Reading a minibinder interface through its mutants

The target is a phage tail assembly protein, or possibly one domain of it: MSAKIYDISMYITNELPKVVITNDLIVTVNNRKSAVLNVQAMLTEVEKKSNAGELSEEDTSEIAIMEKALKILVGGKSADAINELDLPLPEYKKVYETIMAAATGEDPESLKETP

The starting binder is a helical miniprotein of 90 residues: GEEEKKKRRNRRYRRKMQKFLKILFSLMEDDELSFDEVIEILKEAVKKDLEDDDDDDNEEDEEEMAKRILEFLIFMAKLMFYVRGWLKRV

Predicted structure:
Amino acid sequence: MSAKIYDISMYITNELPKVVITNDLIVTVNNRKSAVLNVQAMLTEVEKKSNAGELSEEDTSEIAIMEKALKILVGGKSADAINELDLPLPEYKKVYETIMAAATGEDPESLKETP
Amino acid sequence: GEEEKKKRRNRRYRRKMQKFLKILFSLMEDDELSFDEVIEILKEAVKKDLEDDDDDDNEEDEEEMAKRILEFLIFMAKLMFYVRGWLKRV
């Protein structure tokens, strides 16, 4: 063999976190580098629109931003499935917070006390 | 009429939101500010804007607008701190 092989396959699982939302809805959370960059790009776009005085109603809607972030983090199919649940707003926010925590490794309780 | 009053209120809301979002984005440039420190600064800024507002249209409407703005700013700050923590971990 003329070249040495560096085999790291035992360290590469390619496993993503999962969040159980209901007995019938389990979503895989995309915590890949590209997903965090896409969420950051969404925020940068809001900053750009704010600086240009071009903010839309959607840009300042908590629900609209949560929906965009969820689409990035769990994919369009899973985001649609969550929307079809038509959850009460506090429960929808809990789903969002749990998915964000799964993606980032943050404890969802660490940012709870903001008032 | 009611349509014009609603349009004026929406323009004021959007203008104030752009102002405070710019403040939030500026605060996030300082990597040493904690989430609680950012929120405390935003609360103070919104409070001062409410006290300095010489608009005598409707004081109760202004307080409701300030609450809506602050609630959104807190939400955005949380998201930004999630992303910041996420980027540091990768």
């Amino acid at each position: 063999m003329s070249a040495k092989i560096y085999d790291i396959s035992m360290y590469i699982t390619n496993e993503l976190p999962k969040v159980v939302i209901t007995n019938d809805l389990i979503v895989t959370v995309n915590n890949r580098k590209s997903a965090v960059l896409n969420v950051q790009a969404m925020l940068t776009e809001v900053e750009k629109k704010s600086n240009a005085g071009e903010l839309s109603e959607e840009d300042t809607s908590e629900i609209a931003i949560m929906e965009k972030a969820l689409k990035i983090l769990v994919g369009g199919k899973s985001a649609d499935a969550i929307n079809e649940l038509d959850l009460p707003l506090p429960e929808y926010k809990k789903v969002y917070e749990t998915i964000m925590a799964a993606a980032t490794g943050e404890d969802p309780e660490s940012l709870k006390e903001t008032p | 009429g009611e349509e014009e009053k609603k349009k004026r209120r929406n323009r004021r809301y959007r203008r104030k939101m752009q102002k405070f979002l710019k403040i939030l984005f500026s605060l996030m440039e300082d990597d040493e500010l904690s989430f609680d420190e950012v929120i405390e600064i935003l609360k103070e800024a919104v409070k001062k804007d409410l006290e300095d507002d010489d608009d005598d249209d409707n004081e109760e409407d202004e307080e409701e607008m300030a609450k809506r703005i602050l609630e959104f700013l807190i939400f955005m700050a949380k998201l930004m701190f999630y992303v910041r923590g996420w980027l540091k971990r990768v």

The site includes a largely nonpolar helical surface on the target (Val36, Leu43, Ile65, Met100), bordered by glutamates such as Glu57, Glu62 and Glu97. The binder meets it mainly with its first and third helices. All structures here are computed, and every effect on binding is a prediction from those models, never a measurement.

Each mutant is compared with the template, the best design so far. Mutated residues always belong to the binder, and the partners they touch belong to the target.

Suppose the starting template acquires Arg14→His, Lys22→Ile and Phe35→Tyr. Arg14 and Lys22 only graze the target, while Phe35 rests on Leu111 and Thr114. Which way does predicted binding move?

Prediction: Probably nowhere. His14 and Ile22 remain marginal and Tyr35 keeps Leu111, so little changes and the template stays.

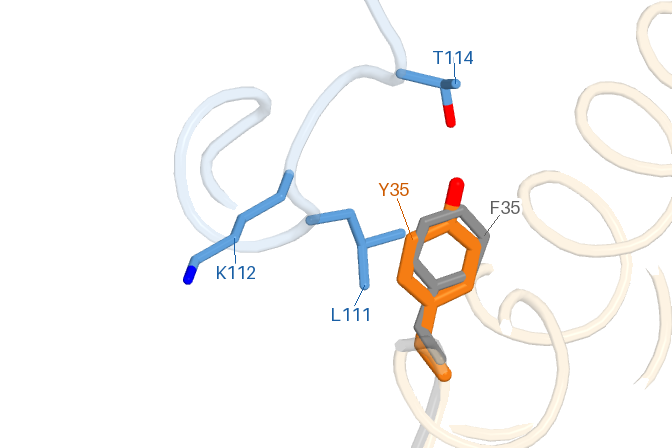
Phe35→Tyr near target Leu111 and Thr114, with the old side chain gray, the new one orange and target residues blue. Throughout, dashed lines are the polar contacts of just the one model drawn; the text follows the consensus of the predictions, so the two can differ.

Tyr13 brushes Thr60, and Phe72 lies across Thr60, Ser61, Glu62 and Ile65. What do Tyr13→Leu and Phe72→Ile do to predicted affinity?

Prediction: They lower it. Leu13 has no lasting partner and Ile72 reaches only Thr60. A short, branched side chain may cover this stretch poorly, though either mutation could be responsible.

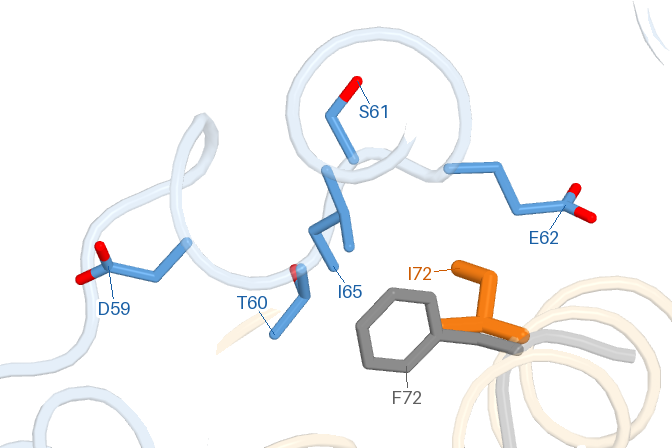
Phe72→Ile beside target Thr60, Ser61, Glu62 and Ile65.

Before Phe35→Met and Phe72→Leu go on the order sheet, recall that those rings touch Leu111 and Thr114, and the Thr60 to Ile65 stretch, respectively. Is binding expected to suffer?

Prediction: No, it is essentially unchanged. Met35 leaves the target, while Leu72 holds Thr60 and Glu62. Neither ring seems essential.

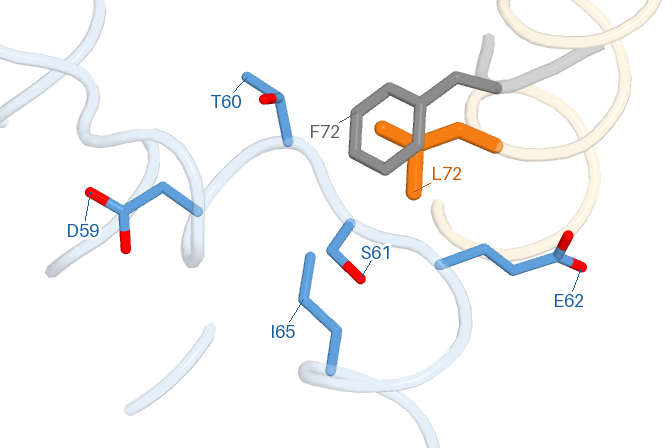
Phe72→Leu beside target Thr60, Glu62 and Ile65.

Imagine Tyr13→Phe, Gln18→Arg and Lys78→Arg. Tyr13 skims Thr60, Gln18 has a backbone hydrogen bond with Ser50, and Lys78 forms a salt bridge with Glu97. Where does modelled binding go?

Prediction: It most likely stays flat. Phe13 still skims Thr60, Arg18 bonds to the Ser50 and Asn51 backbone, and Arg78 loses the bridge, which may therefore be dispensable.

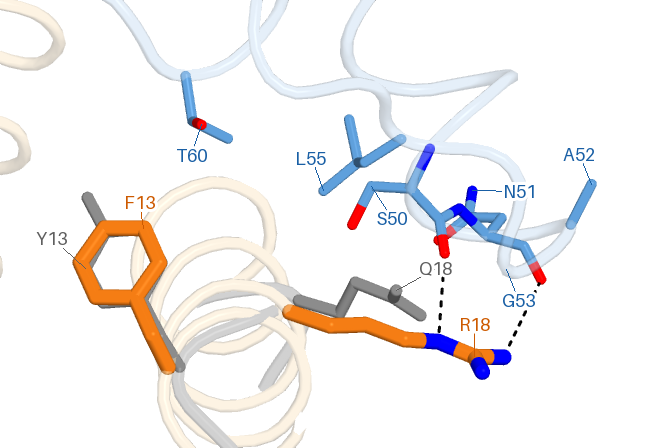
Gln18→Arg and Tyr13→Phe near target Ser50, Asn51 and Thr60.

Arg14 grazes Leu55. Tyr82 hydrogen-bonds to Glu97 and lies against Met100, Thr104, Glu106 and Leu111. How do Arg14→Leu and Tyr82→Arg affect computed affinity?

Prediction: They raise it, and this mutant becomes the template. Leu14 settles against Ser56, and Arg82 bridges Glu97 and Glu106 while still touching Met100. Arginine plausibly suits a nonpolar patch edged with acids, but the two mutations share the credit.

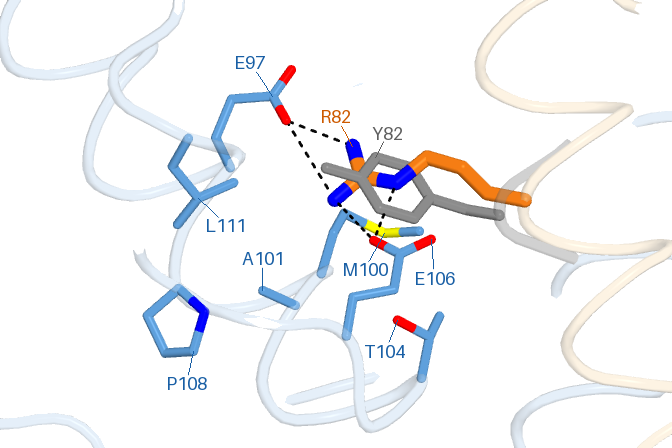
Tyr82→Arg among target Glu97, Met100 and Glu106.

Asp36 has no regular partner, and Lys78 pairs with Glu97. Would Asp36→Ala and Lys78→Arg hurt predicted binding?

Prediction: No, they are about neutral. Ala36 stays clear of the target, and Arg78 trades the salt bridge for contact with Leu111.

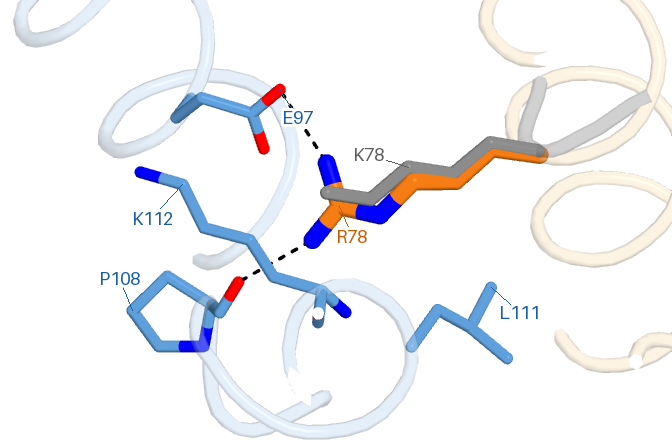
Lys78→Arg near target Glu97 and Leu111.

If Lys78→Arg comes with Gly85→Asn, replacing the Glu97 partner and a glycine off the interface, which way does modelled binding move?

Prediction: Probably neither way. Neither new residue engages the target, again suggesting that the Lys78 bridge adds little.

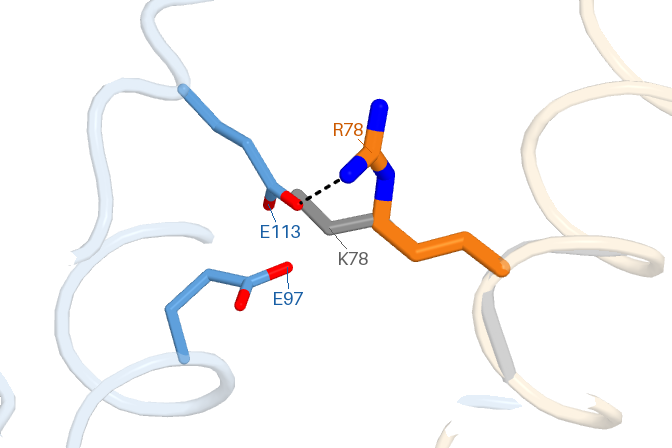
Lys78→Arg near target Glu97 and Glu113.

Leu14 touches Ser56, and Arg82 spans Glu97 and Glu106. What happens to predicted affinity with Leu14→Lys and Arg82→Tyr?

Prediction: It falls. Lys14 only brushes Leu55, Tyr82 regains its old contacts without salt bridges, and binder Tyr13 loses hold of Thr60. This nearly reverses the earlier gain, still without separating the two positions.

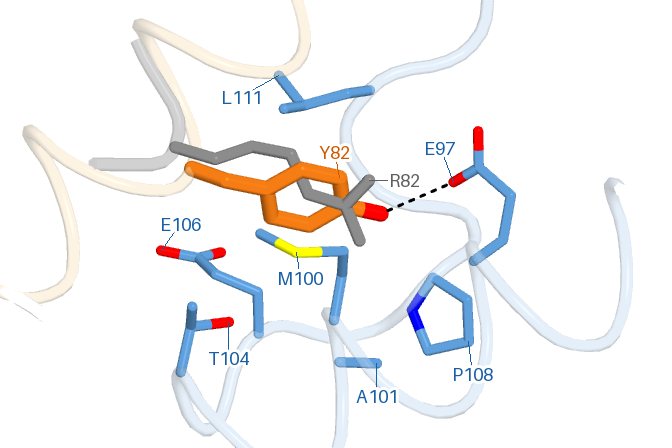
Arg82→Tyr among target Glu97, Met100, Thr104 and Glu106.

Asn10 grazes Glu57, and Leu79 sits against Leu43 and Met100. Are Asn10→Lys and Leu79→Ala expected to harm binding?

Prediction: No, it holds about level. Lys10 meets Glu57, and Ala79 keeps only Leu43. Either this position needs little bulk or the lysine compensates.

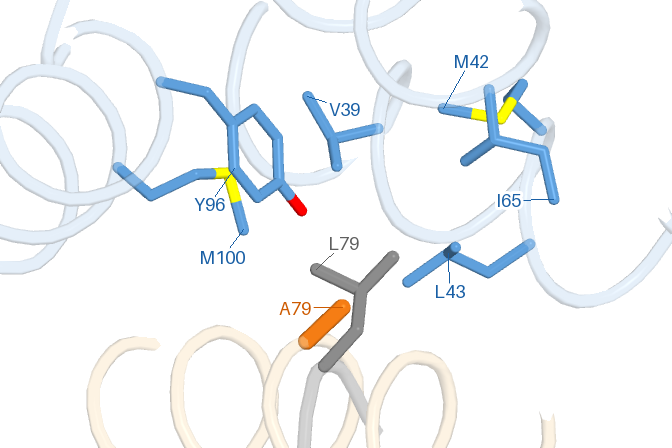
Leu79→Ala near target Leu43 and Met100.

Picture Tyr13→Phe and Phe25→Asn, where Tyr13 hydrogen-bonds to Thr60 and Phe25 covers Val46 and Glu47. Does modelled binding go up or down?

Prediction: Most likely neither. Phe13 touches Thr60 without the bond, and Asn25 retains only Glu47. The hydroxyl at 13 and the ring at 25 both look optional.

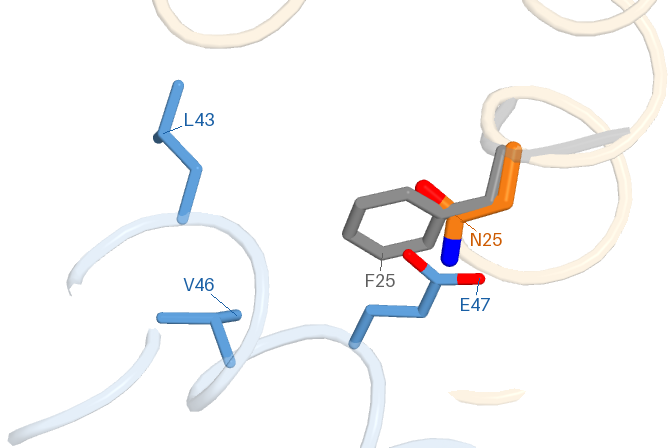
Phe25→Asn near target Val46 and Glu47.

Phe75 nestles among Glu62, Ile65, Met66 and Tyr96, and Arg89 bonds to the Thr104 backbone. What do Phe75→Asn and Arg89→His do to computed affinity?

Prediction: They reduce it. Asn75 hardly reaches Glu62 and Met66, and His89 lets go. A small amide probably cannot fill this largely nonpolar pocket, though the lost bond may also count.

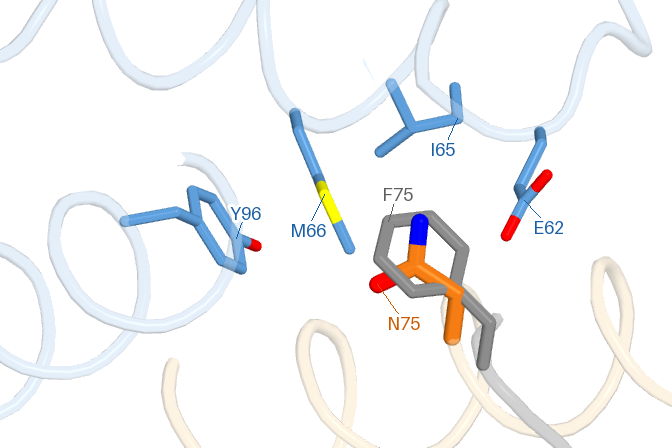
Phe75→Asn among target Glu62, Ile65, Met66 and Tyr96.

Leu14 meets Ser56, Phe72 covers the Thr60 to Ile65 stretch, and Lys78 pairs with Glu97. Would Leu14→Asn, Phe72→Glu and Lys78→Pro damage predicted binding?

Prediction: Yes, severely. Asn14 bonds to the Leu55 backbone and Glu72 to Thr60, while Pro78 touches nothing. Likely liabilities are a negative charge near the target's glutamates and a proline that disrupts the helix.

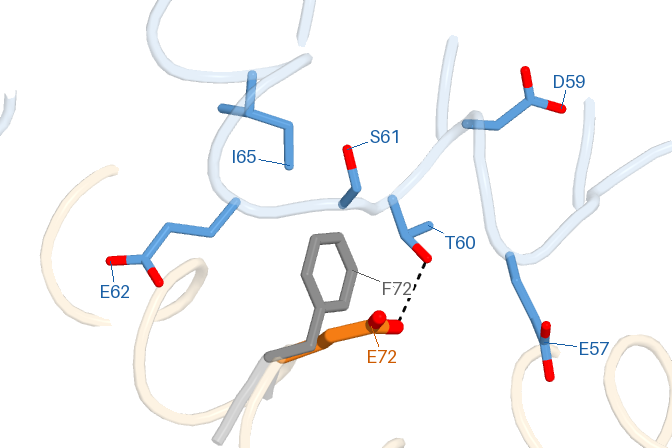
Phe72→Glu near target Glu57, Thr60 and Glu62.

Suppose the template takes Leu21→Glu, Phe72→Trp and Val83→Gln. Leu21 skims Val46, Ser50 and Leu55, Phe72 lies over Thr60 and its neighbours, and Val83 contacts Gln40 and Leu43. Where does modelled binding head?

Prediction: Sharply downward, most likely. Glu21 hydrogen-bonds to Ser50, Trp72 to the Thr60 backbone, and Gln83 to Gln40 and the Val36 backbone. These bonds may not repay the cost of moving polar groups from water onto nonpolar surface, and tryptophan's bulk could contribute.

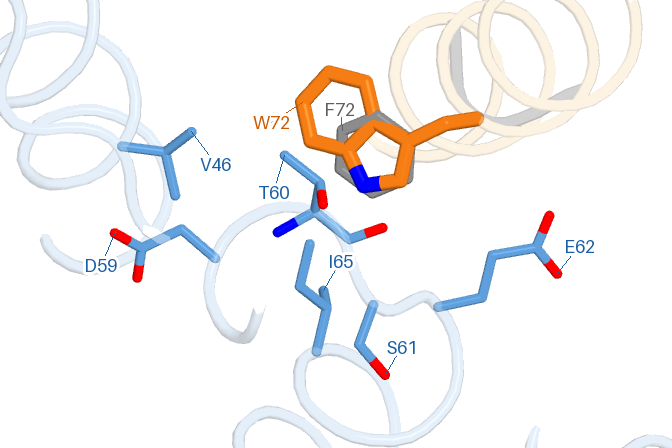
Phe72→Trp beside target Thr60, Glu62 and Ile65.

Phe72 covers that same stretch. Trp86 touches Asn31, Ala35, Val36, Leu73, Ala103 and Thr104, and Val90 grazes Val36. How do Phe72→Arg, Trp86→Val and Val90→Tyr change predicted affinity?

Prediction: They increase it, giving a new template. Arg72 bridges Glu57 and bonds to Thr60, Val86 keeps Val36 and Thr104, and Tyr90 lies along Lys33, bonding to its backbone. The new polar contacts may help, but nothing in them explains why losing so much tryptophan surface is tolerated.

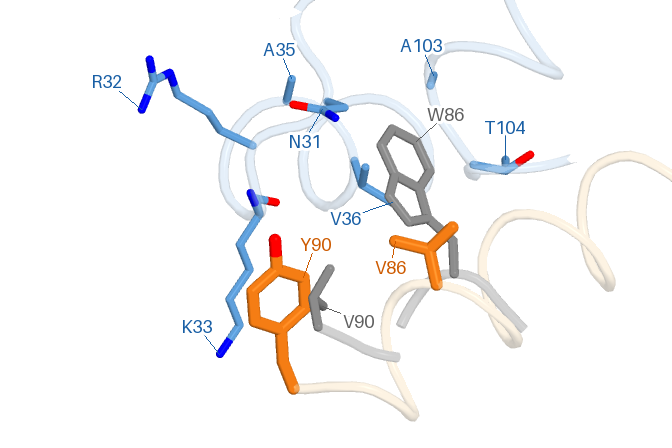
Trp86→Val and Val90→Tyr near target Lys33, Val36 and Thr104.

Leu21 touches Leu55, Phe75 fills its pocket by Ile65 and Tyr96, and Leu79 contacts Leu43 and Met100. Are Leu21→Met, Phe75→Val and Leu79→Ile expected to weaken binding?

Prediction: Yes. Met21 shifts to Val46, Glu47 and Ser50, Val75 loses Ile65 and Tyr96, and Ile79 loses Met100. Since Ala79 also lost Met100 without evident cost, the missing ring at 75 is the stronger suspect.

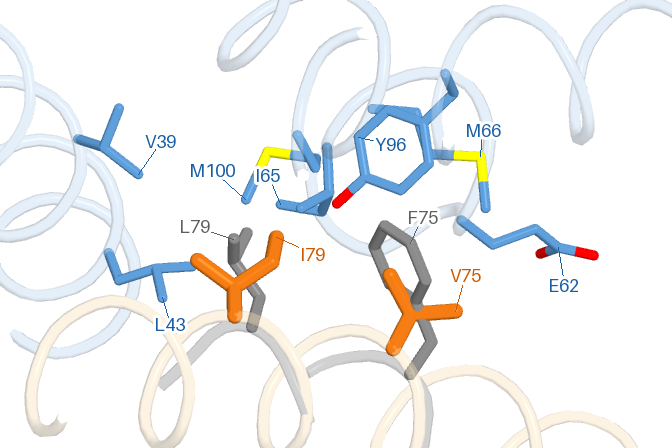
Leu79→Ile and Phe75→Val near target Leu43, Ile65, Tyr96 and Met100.

Imagine Asn10→Lys, Leu79→Pro and Tyr90→Asn. Asn10 brushes Glu57, Leu79 meets Leu43 and Met100, and Tyr90 holds Lys33. Which direction does modelled binding take?

Prediction: Probably downward. Lys10 reaches Glu57 while binder Arg72 loses its bridge there, Pro79 keeps only Leu43, and Asn90 scarcely meets Lys33. Helix strain from proline and the lost tyrosine contact are both plausible causes.

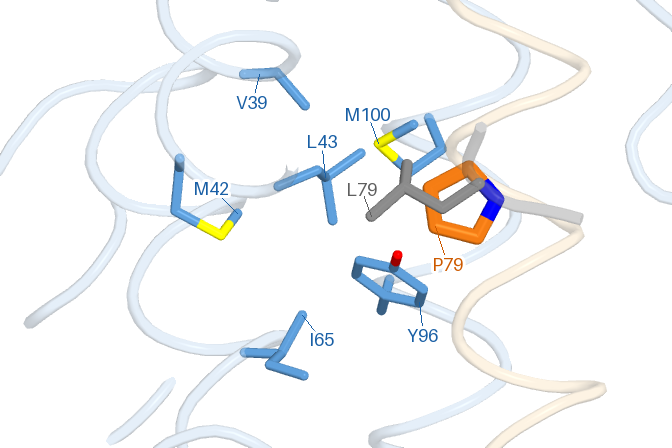
Leu79→Pro near target Leu43 and Met100.

Asp36 has no partner, Arg72 bridges Glu57, and Lys78 bridges Glu97. What do Asp36→Ala, Arg72→Phe and Lys78→Arg do to computed affinity?

Prediction: They leave it about unchanged. Ala36 stays away, Arg78 only grazes Glu97, and Phe72 recovers Glu62 and Ile65. As the changes at 36 and 78 were neutral before, the earlier gain probably owes more to positions 86 and 90 than to Arg72.

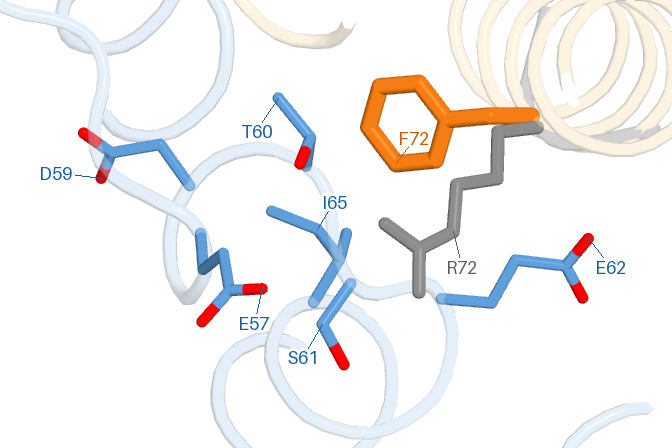
Arg72→Phe near target Glu57, Thr60, Glu62 and Ile65.

Glu29, Asp36 and Ile39 all lack lasting target contacts. Would Glu29→Arg, Asp36→Ala and Ile39→Val hurt predicted binding?

Prediction: No, the effect is essentially nil. Arg29 gains a salt bridge with Glu47, and the others remain apart from the target. A bridge at the rim may have too much competition from water to matter.

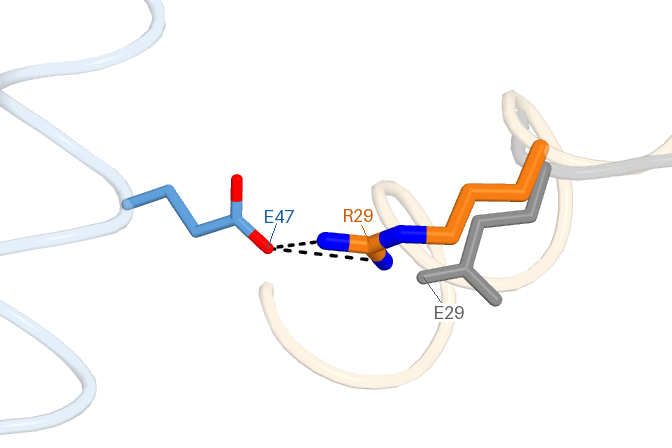
Glu29→Arg beside target Glu47.

Suppose the template acquires Arg72→Phe, Arg82→Tyr and Leu87→Lys. Arg72 bridges Glu57, Arg82 bridges Glu97 and Glu106, and Leu87 rests on Val36, Leu37 and Gln40. Where does modelled binding move?

Prediction: Downward, most likely. Phe72 resumes its familiar contacts, Tyr82 lies against Val39, Met100, Ala103 and Thr104 without salt bridges, and Lys87 has only a hydrogen bond to Gln40. Phe72 was just tolerated, so lost charge pairing at 82 or lost nonpolar contact at 87 is the likelier cause.

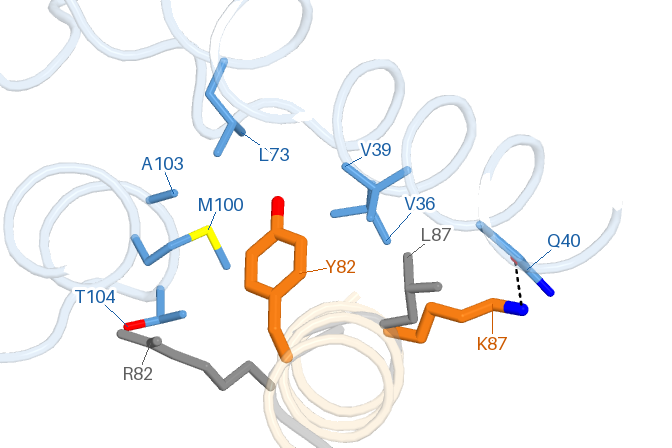
Arg82→Tyr and Leu87→Lys near target Val36, Gln40, Met100 and Thr104.

The best design carries Arg14→Leu, Phe72→Arg, Tyr82→Arg, Trp86→Val and Val90→Tyr. It is predicted to bind far better than the start, with a confidently modelled interface: GEEEKKKRRNRRYLRKMQKFLKILFSLMEDDELSFDEVIEILKEAVKKDLEDDDDDDNEEDEEEMAKRILERLIFMAKLMFRVRGVLKRY

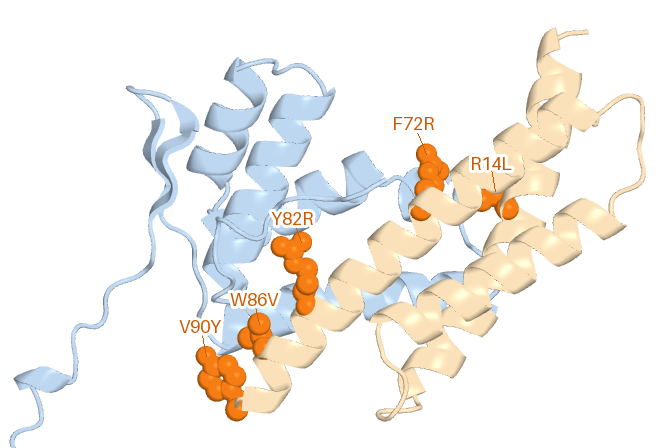
The final complex, with the target pale blue, the binder pale orange and side chains that differ from the start as orange spheres.

What does this target want? Because the mutations came in groups, each preference is an inference. The predictions favor a binder whose third helix carries the interface, with a large ring at 75 against target Ile65, Met66 and Tyr96, and nonpolar residues at 79, 83 and 87 along the Val36 to Leu43 surface. They favor arginine at 82 between target Glu97 and Glu106, and Val86 together with Tyr90 near target Val36 and Lys33. Position 72 accepts arginine, phenylalanine or leucine, and leucines at 14 and 21 suit the target's Leu55 loop.

The predictions argue against proline within the third helix, a small residue at 75, glutamate at 72 and polar replacements at 21, 83 or 87. An extra hydrogen bond or salt bridge is not by itself a reason to expect tighter binding.